# A nanobody against the sheet of TsaB

An aspartate lay among exposed isoleucines on a β-sheet of the target, a negative charge beside a greasy surface. That target was TsaB, dimerization subunit type 1 of the tRNA (adenosine(37)-N6)-threonylcarbamoyltransferase complex from Candidatus Levybacteria. Every structure and binding outcome described here was computed, not measured.

Target sequence: MRNLLIIDTSDNKTIKIALEIDGRKEIVISDSKKLKSQTCLITIKQILEKKNLKPEDLSEIKVNKGPGSFTGLRVGISIANTFSHFLKIPVNGRKIGEIEEPVYN

Starting nanobody, numbered sequentially along the chain: QVQLVESGGGLVQPGGSLRLSCAASGSFSGINIMGWYRQAPGEQRESVASMNRGGFTYYADSVKGRFTISRDNAKNTVALQMNSLKPEDTAVYYCHAWVLASGYAYDYWGQGTQVTVSS

This is the structural model for those sequences.
Amino acid sequence: MRNLLIIDTSDNKTIKIALEIDGRKEIVISDSKKLKSQTCLITIKQILEKKNLKPEDLSEIKVNKGPGSFTGLRVGISIANTFSHFLKIPVNGRKIGEIEEPVYN
Amino acid sequence: QVQLVESGGGLVQPGGSLRLSCAASGSFSGINIMGWYRQAPGEQRESVASMNRGGFTYYADSVKGRFTISRDNAKNTVALQMNSLKPEDTAVYYCHAWVLASGYAYDYWGQGTQVTVSS
């Protein structure tokens, strides 16, 4: 079973999170005004809970690496790399242990 | 590849209304989020309103209660009804599409339409 988490924090004011379960997609947009990394984590938790999934059920992560907001990109990429490290799953198709880095404009 | 064409901008008086429209065309299996951003001179572009395919909406606080986003998934069109317009709504408005393909997210932008709210 393929459970894909997609993280897009490239915009400075919004967070887009998608969860794809065997091709079916759930997409949430959140306002990230004050606490972007906390909002991103809460949104990920909520979308997983809605589908009765735990983080351990994820098979891979995709994260938007840019171009985009400098601060926003670092939030999403840092979260994705942390999940990859603890869950032992790839980010953006990279080998486990390889970190993703942002592309600034 | 997605192409976006906006229409409906113009000059209105404070308190007036405008309706922006945007049509998507090109090669795609579906557009996951359609919406509107705006940029005033000397400011960063900001999200105004967005809608996913299931009808979930986002509105910036500054436009809640005044603007309404609507979407036709079959026609791949999005519209923004802008009521009770204020001078601070003056900006170039961009249609935006967010597309998931093969696990990647892609952003597509229209060329923008000017909205001016002035006496």
């Amino acid at each position: 079973m393929r459970n894909l988490l997609i993280i897009d924090t490239s915009d400075n004011k919004t967070i887009k999170i998608a969860l794809e379960i065997d091709g079916r997609k759930e997409i949430v947009i959140s306002d990230s005004k004050k606490l972007k990394s906390q909002t991103c984590l809460i949104t990920i938790k909520q979308i997983l809970e809605k589908k009765n999934l735990k983080p351990e059920d994820l098979s891979e992560i995709k994260v938007n690496k840019g171009p985009g907001s400098f601060t926003g990109l670092r939030v999403g990429i840092s979260i994705a790399n942390t999940f990859s490290h603890f869950l032992k799953i790839p980010v953006n198709g990279r080998k486990i242990g390889e970190i993703e880095e942002p592309v600034y404009n | 590849q997605v192409q976006l064409v906006e229409s409906g901008g113009g000059l209105v008086q404070p308190g007036g209304s405008l309706r922006l429209s945007c049509a998507a065309s090109g090669s795609f299996s579906g557009i996951n989020i359609m919406g509107w951003y705006r940029q005033a001179p000397g400011e960063q572009r900001e999200s105004v309103a967005s809608m996913n395919r299931g009808g979930f909406t986002y509105y910036a606080d500054s436009v809640k209660g005044r603007f309404t986003i609507s979407r036709d998934n079959a026609k791949n069109t999005v519209a923004l009804q802008m009521n009770s317009l204020k001078p601070e709504d003056t900006a170039v408005y961009y249609c935006h599409a967010w597309v998931l393909a093969s696990g990647y997210a892609y952003d597509y932008w229209g060329q923008g339409t000017q909205v001016t709210v002035s006496s």

The aspartate was the target's Asp8, met by the binder's Trp98. Each mutant was made from, and compared with, the incumbent, the best design up to then.

## The strand from Lys25 to Ile29

In I33R+N52E+G103T, the edits replaced CDR1's Ile33, which lay against target Lys16, Ile27 and Ile29; CDR2's Asn52, hydrogen-bonded to the Ile27 backbone; and CDR3's Gly103, which grazed the sheet. Judged against the incumbent, the predicted hold was far looser. No reliable pose emerged. Arginine beside Lys16 may have been repelled, but the edits were not separated.

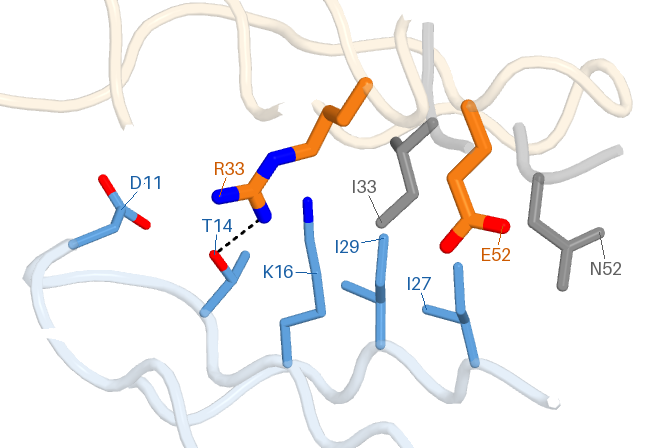
I33R and N52E near target Lys16, Ile27 and Ile29, with old side chains gray, new ones orange and target residues blue. Throughout, dashed lines are the polar contacts of just the one model drawn; the discussion ignores those that don't recur across predictions.

L100V shortened a CDR3 leucine that touched target Ile6, Lys25 and Ile27. As a result, predicted affinity was gained, and this mutant became the incumbent. Val100 kept only Lys25, and binder Tyr58 left Ile29. Fewer contacts hardly explained a gain, though the compact side chain may have let the loop settle better.

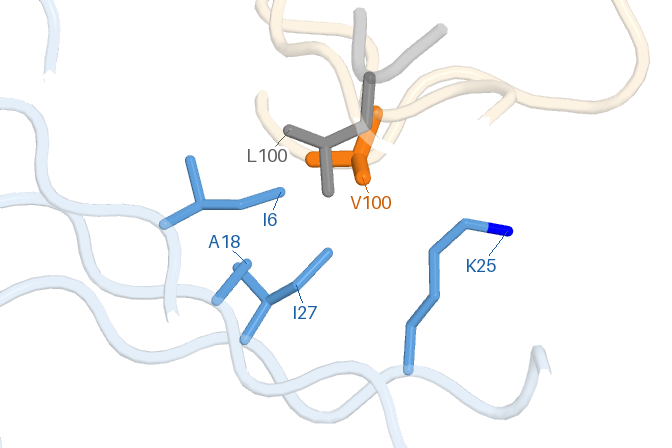
L100V beside target Ile6, Lys25 and Ile27.

Consider S50W+V100Q, which changed a CDR2 serine skimming target Ile29 and the valine resting on Lys25. It greatly worsened modelled binding, and the complex could not be placed with confidence. Tryptophan may have been too bulky, or glutamine too long and polar.

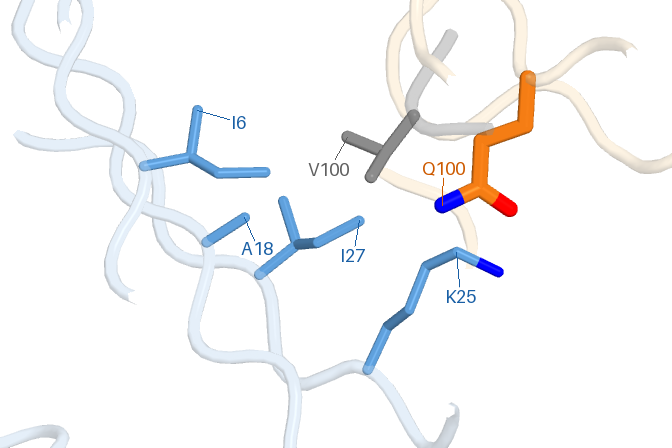
V100Q, laid onto the incumbent's pose, near target Ile6, Lys25 and Ile27.

I33Y+G54F put aromatic rings in place of Ile33, seated between target Lys16, Ile27 and Ile29, and of CDR2's Gly54, which had no steady partner. There was reason to expect much weaker binding. With no dependable pose, crowding at position 33 was only a plausible cause.

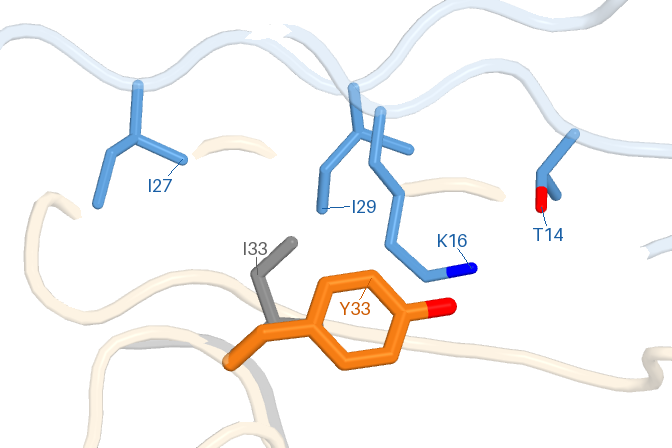
I33Y, laid onto the incumbent's pose, among target Lys16, Ile27 and Ile29.

V100L+Y104R restored leucine where valine met target Lys25 and replaced the CDR3 tyrosine lying on Lys62. The binder bearing them fell far short of the incumbent in prediction, with no trustworthy pose. Arginine near Lys62 would have paired like charges, although leucine could also have contributed.

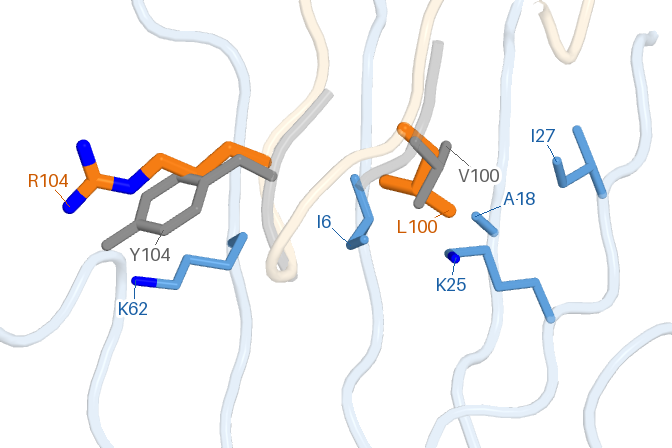
V100L and Y104R near target Lys25, Ile27 and Lys62.

## CDR3 and the Lys62 side of the sheet

G103I+Y104W enlarged both Gly103, which brushed target Arg2, Leu4, Ile6, Glu20 and Lys62, and Tyr104, on Lys62. Against the incumbent, the computed grip was far looser. No convincing pose formed, perhaps because the loop had no room for the added bulk.

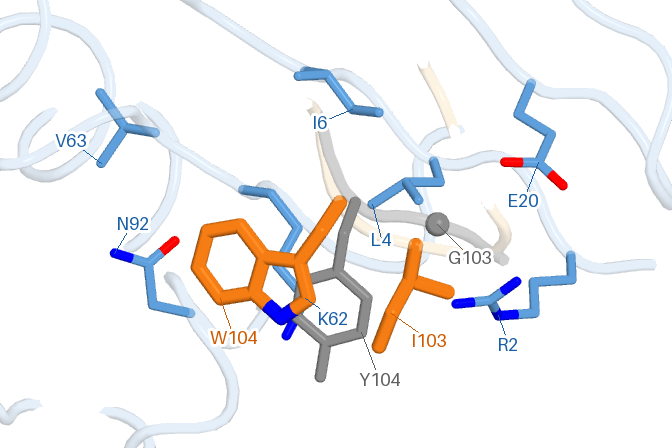
G103I and Y104W near target Leu4, Ile6 and Lys62.

G103S gave the same lightly touching glycine a small polar side chain. Predicted affinity was neither gained nor lost, and glycine stayed. Ser103 hydrogen-bonded to target Arg2, but an exposed bond competes with water and probably earned little.

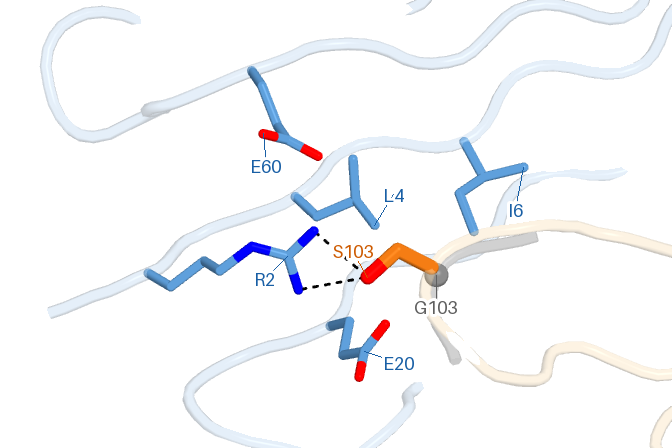
G103S near target Arg2, Leu4 and Glu20.

Consider F56L+Y104S, which removed a CDR2 ring from target Ile29 and a CDR3 ring from Lys62. Modelled binding improved greatly, and the pair entered the incumbent. Leu56 rested on Val28, Ser104 only grazed the target, and the Gly103 backbone now hydrogen-bonded to Lys62, while framework Glu46 lost its salt bridge to Lys13. Smaller residues may have allowed a closer approach, but neither edit could be credited alone.

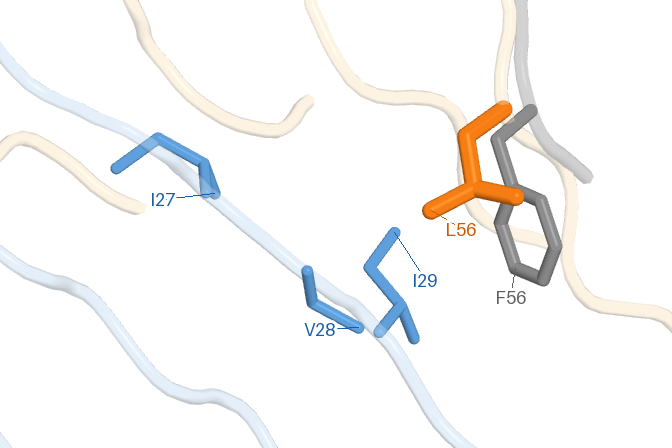
F56L beside target Ile27, Val28 and Ile29.

W98F+G103K+D107T altered three CDR3 residues. Trp98 covered target Ile6, Asp8, Lys16, Ala18 and Ile27 and hydrogen-bonded to Asp8; Gly103 bonded to Lys62; Asp107 sat near the like-charged Asp8. Far weaker binding was expected, and the pose was uncertain. Phenylalanine lacks tryptophan's ring NH, so losing the Asp8 bond was one likely cost.

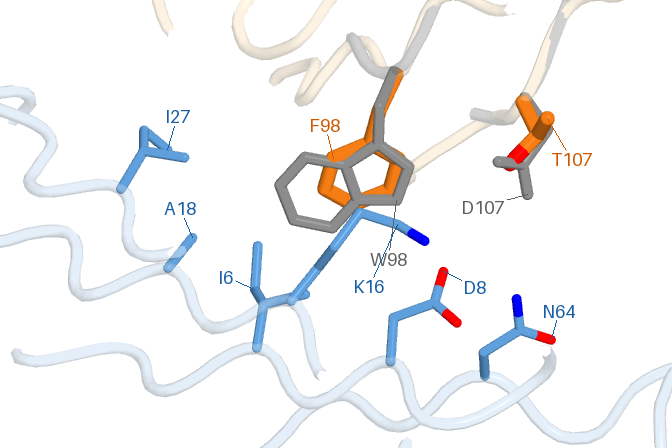
W98F and D107T, laid onto the incumbent's pose, near target Ile6, Asp8 and Lys16.

Y59D+G103D+S104I replaced a CDR2 tyrosine brushing target Asp31, the glycine bonded to Lys62, and the serine grazing Ile6 and Lys62. In prediction, this binder badly underperformed the incumbent. Asp59 had no steady partner, and Ile104 scarcely met Lys62. Asp103 formed a salt bridge with Arg2 but approached Glu20 and Glu60. That repulsion, and lost backbone bonds from position 103 to Lys62 and Val100 to Lys25, may have outweighed the bridge.

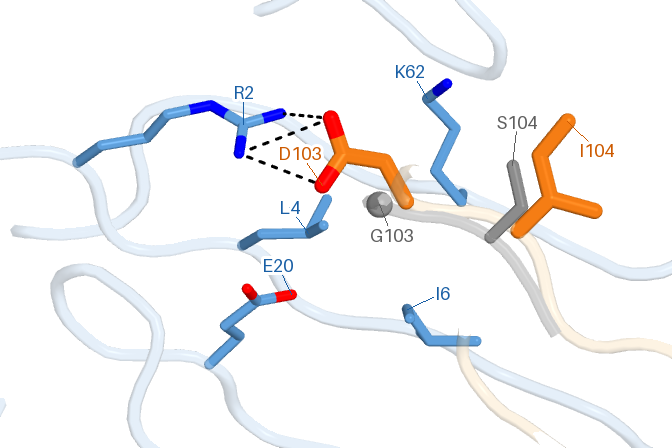
G103D and S104I near target Arg2, Glu20 and Lys62.

N32A+L56P+G103R changed CDR1's Asn32, on target Ile27; Leu56, on Val28; and Gly103, bonded to Lys62. Compared with the incumbent, the predicted hold was much looser. Ala32 kept Ile27, but Pro56 lost contact and Asn52 lost its backbone partner, suggesting a disturbed CDR2. Arg103 retained the Lys62 bond and paired with Glu60, yet neared Arg2. Either charge at position 103 thus met a like charge.

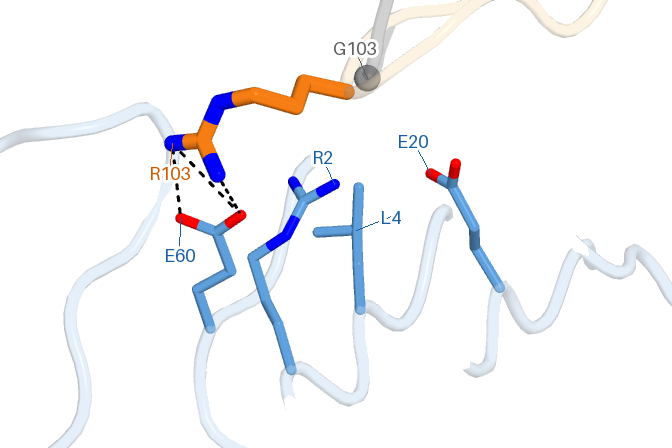
G103R among target Arg2, Leu4, Glu20 and Glu60.

V100L, alone this time, lengthened the valine that touched target Lys25 and bonded to it through the backbone. Much predicted affinity was lost as a result. Leu100 regained Ile6 and Ile27, and the Glu46 salt bridge returned, but the backbone bond vanished and Trp98 left Ala18. The longer side chain probably propped CDR3 away from the sheet.

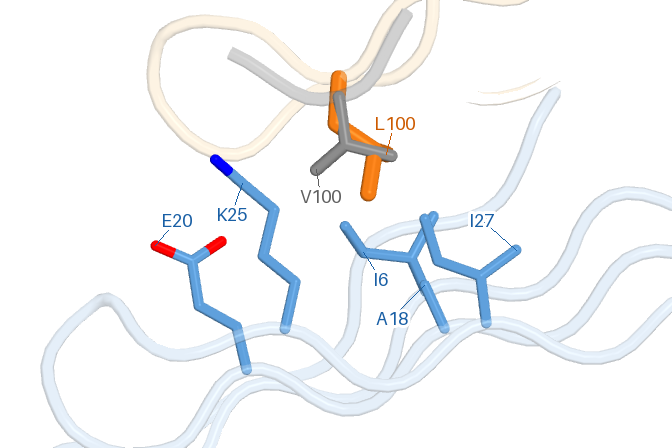
V100L near target Ile6, Ala18, Lys25 and Ile27.

## Around Thr14, Lys16 and Asp8

Consider S50I+S102R+D107N, which replaced the serine skimming target Ile29, a CDR3 serine without steady contacts, and the aspartate near Asp8. Modelled binding improved, and all three were carried forward. Ile50 lay against Thr14 and Ile29, Asn107 hydrogen-bonded to Asp8, and framework Tyr37 bonded to Lys16, while Arg102 found no steady partner. Better nonpolar packing and relief of repulsion were both plausible reasons.

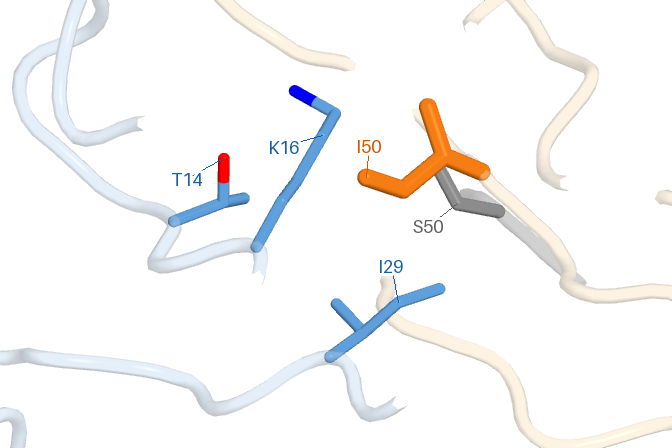
S50I beside target Thr14, Lys16 and Ile29.

I33L+Y58I+G103D changed Ile33, on target Lys16, Ile27 and Ile29; CDR2's Tyr58, on Thr14 and Asp31; and Gly103, bonded to Lys62. There was reason to expect far weaker binding. Leu33 missed Ile27, Ile58 shifted to Ile29 and Ser30, and Asp103 traded Lys62 for Arg2. Binder Tyr37 and Asn52 lost their bonds to Lys16 and Ile27, hinting that the whole interface had slipped.

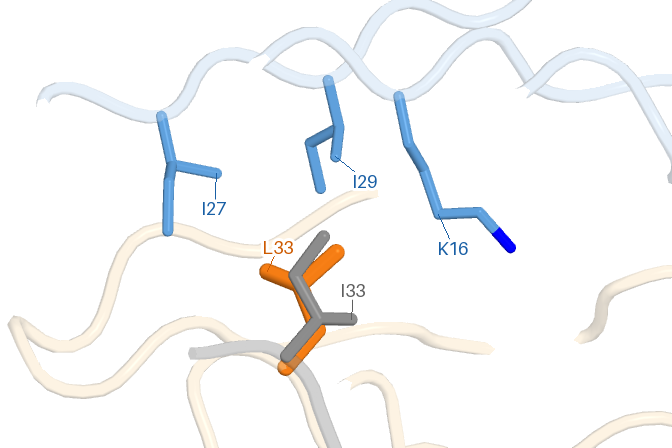
I33L among target Lys16, Ile27 and Ile29.

N32K+Y58H+V100A replaced the residues resting on target Ile27, on Thr14 and Asp31, and on Lys25, respectively. The binder bearing them was predicted to trail the incumbent by far, and had no credible pose. Histidine and alanine offered less packing surface, but the cause remained unresolved.

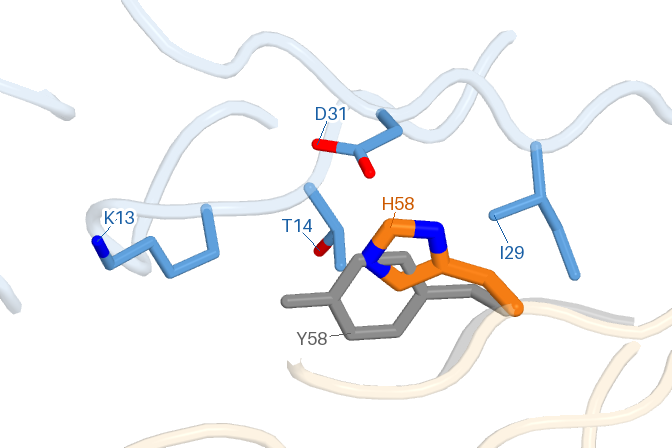
Y58H, laid onto the incumbent's pose, near target Thr14, Ile29 and Asp31.

I33Y+S104R enlarged Ile33, in its seat by target Lys16, Ile27 and Ile29, and Ser104, by now hydrogen-bonded to Lys62. Judged against the incumbent, the computed hold was far looser, with no settled pose. Crowding by tyrosine and repulsion between arginine and Lys62 both fitted earlier mutants.

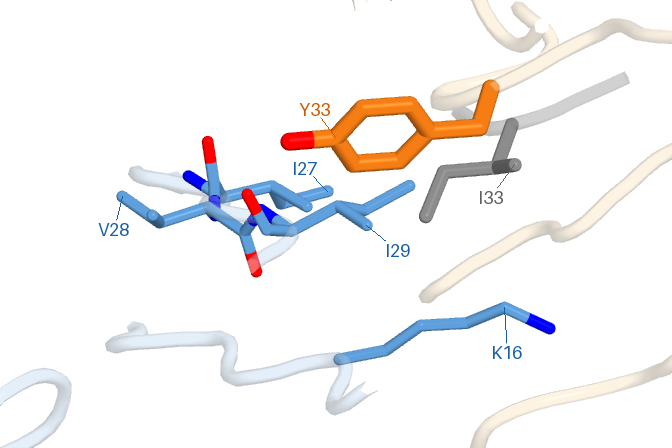
I33Y near target Lys16, Ile27 and Ile29.

N107A removed the amide that hydrogen-bonded to target Asp8. Predicted affinity was essentially unchanged, so asparagine stayed. Ala107 had no steady contact, and Ser104 lost its bond to Lys62. Both bonds therefore seemed dispensable; if D107N had helped, it probably did so by removing a charge.

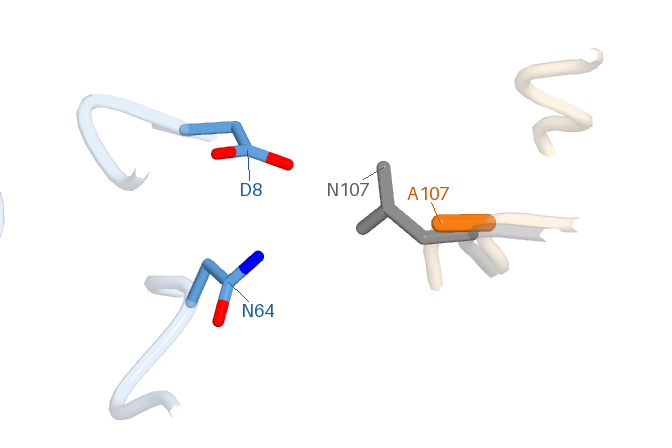
N107A near target Asp8 and Asn64.

Consider I33Y+G103K+N107F, which put larger residues where Ile33 met target Lys16, Ile27 and Ile29, Gly103 bonded to Lys62, and Asn107 bonded to Asp8. Modelled binding worsened greatly, and no pose was dependable. Every mutant with Tyr33 had fared this way, implicating it without isolating it.

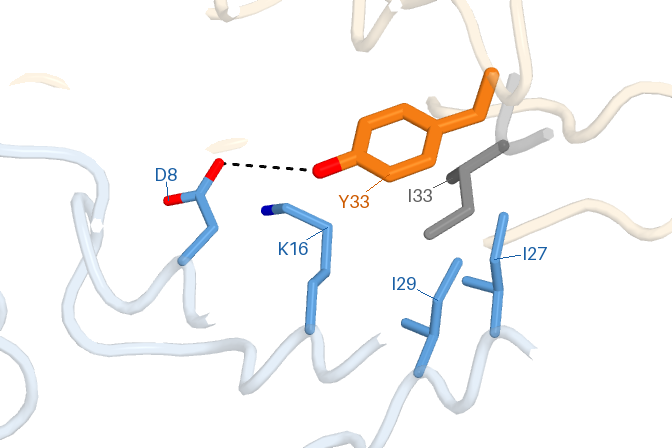
I33Y near target Asp8, Lys16, Ile27 and Ile29.

## The whole interface

The best design overall carried S50I+F56L+L100V+S102R+Y104S+D107N. It was predicted to bind far better than the start, through a confidently modelled interface.

Final sequence: QVQLVESGGGLVQPGGSLRLSCAASGSFSGINIMGWYRQAPGEQRESVAIMNRGGLTYYADSVKGRFTISRDNAKNTVALQMNSLKPEDTAVYYCHAWVVARGSAYNYWGQGTQVTVSS

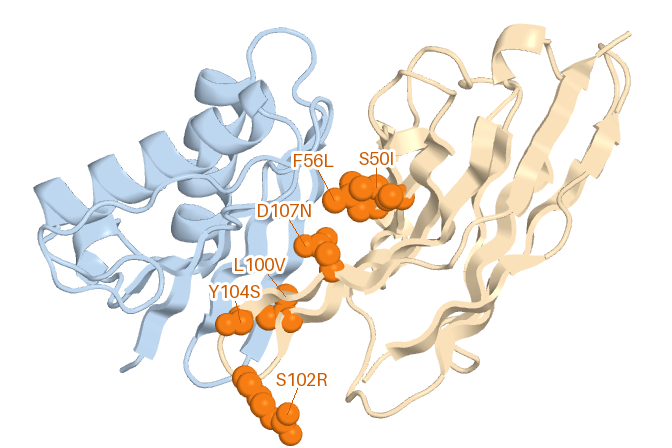
The final complex, target pale blue and binder pale orange, with side chains that differ from the start as orange spheres.

The predictions favored compact nonpolar side chains over the target's Ile27, Val28 and Ile29: binder Ile33, Ile50 and Leu56. They retained Trp98, covering the sheet and bonding to Asp8, along with Asn52 at the Ile27 backbone and Tyr58 over Thr14 and Asp31. In CDR3 they favored valine over leucine at 100, the clearest isolated preference, and small residues at 103 and 104, apparently letting the backbone reach Lys25 and Lys62. Position 107, beside Asp8, accepted asparagine or alanine.

They disfavored designs with tyrosine or arginine at 33, tryptophan at 50, bulk or charge at 103, or large residues at 104, although those edits always came with others. Overall, the modelled target rewarded a close fit against its sheet more than extra side-chain contacts.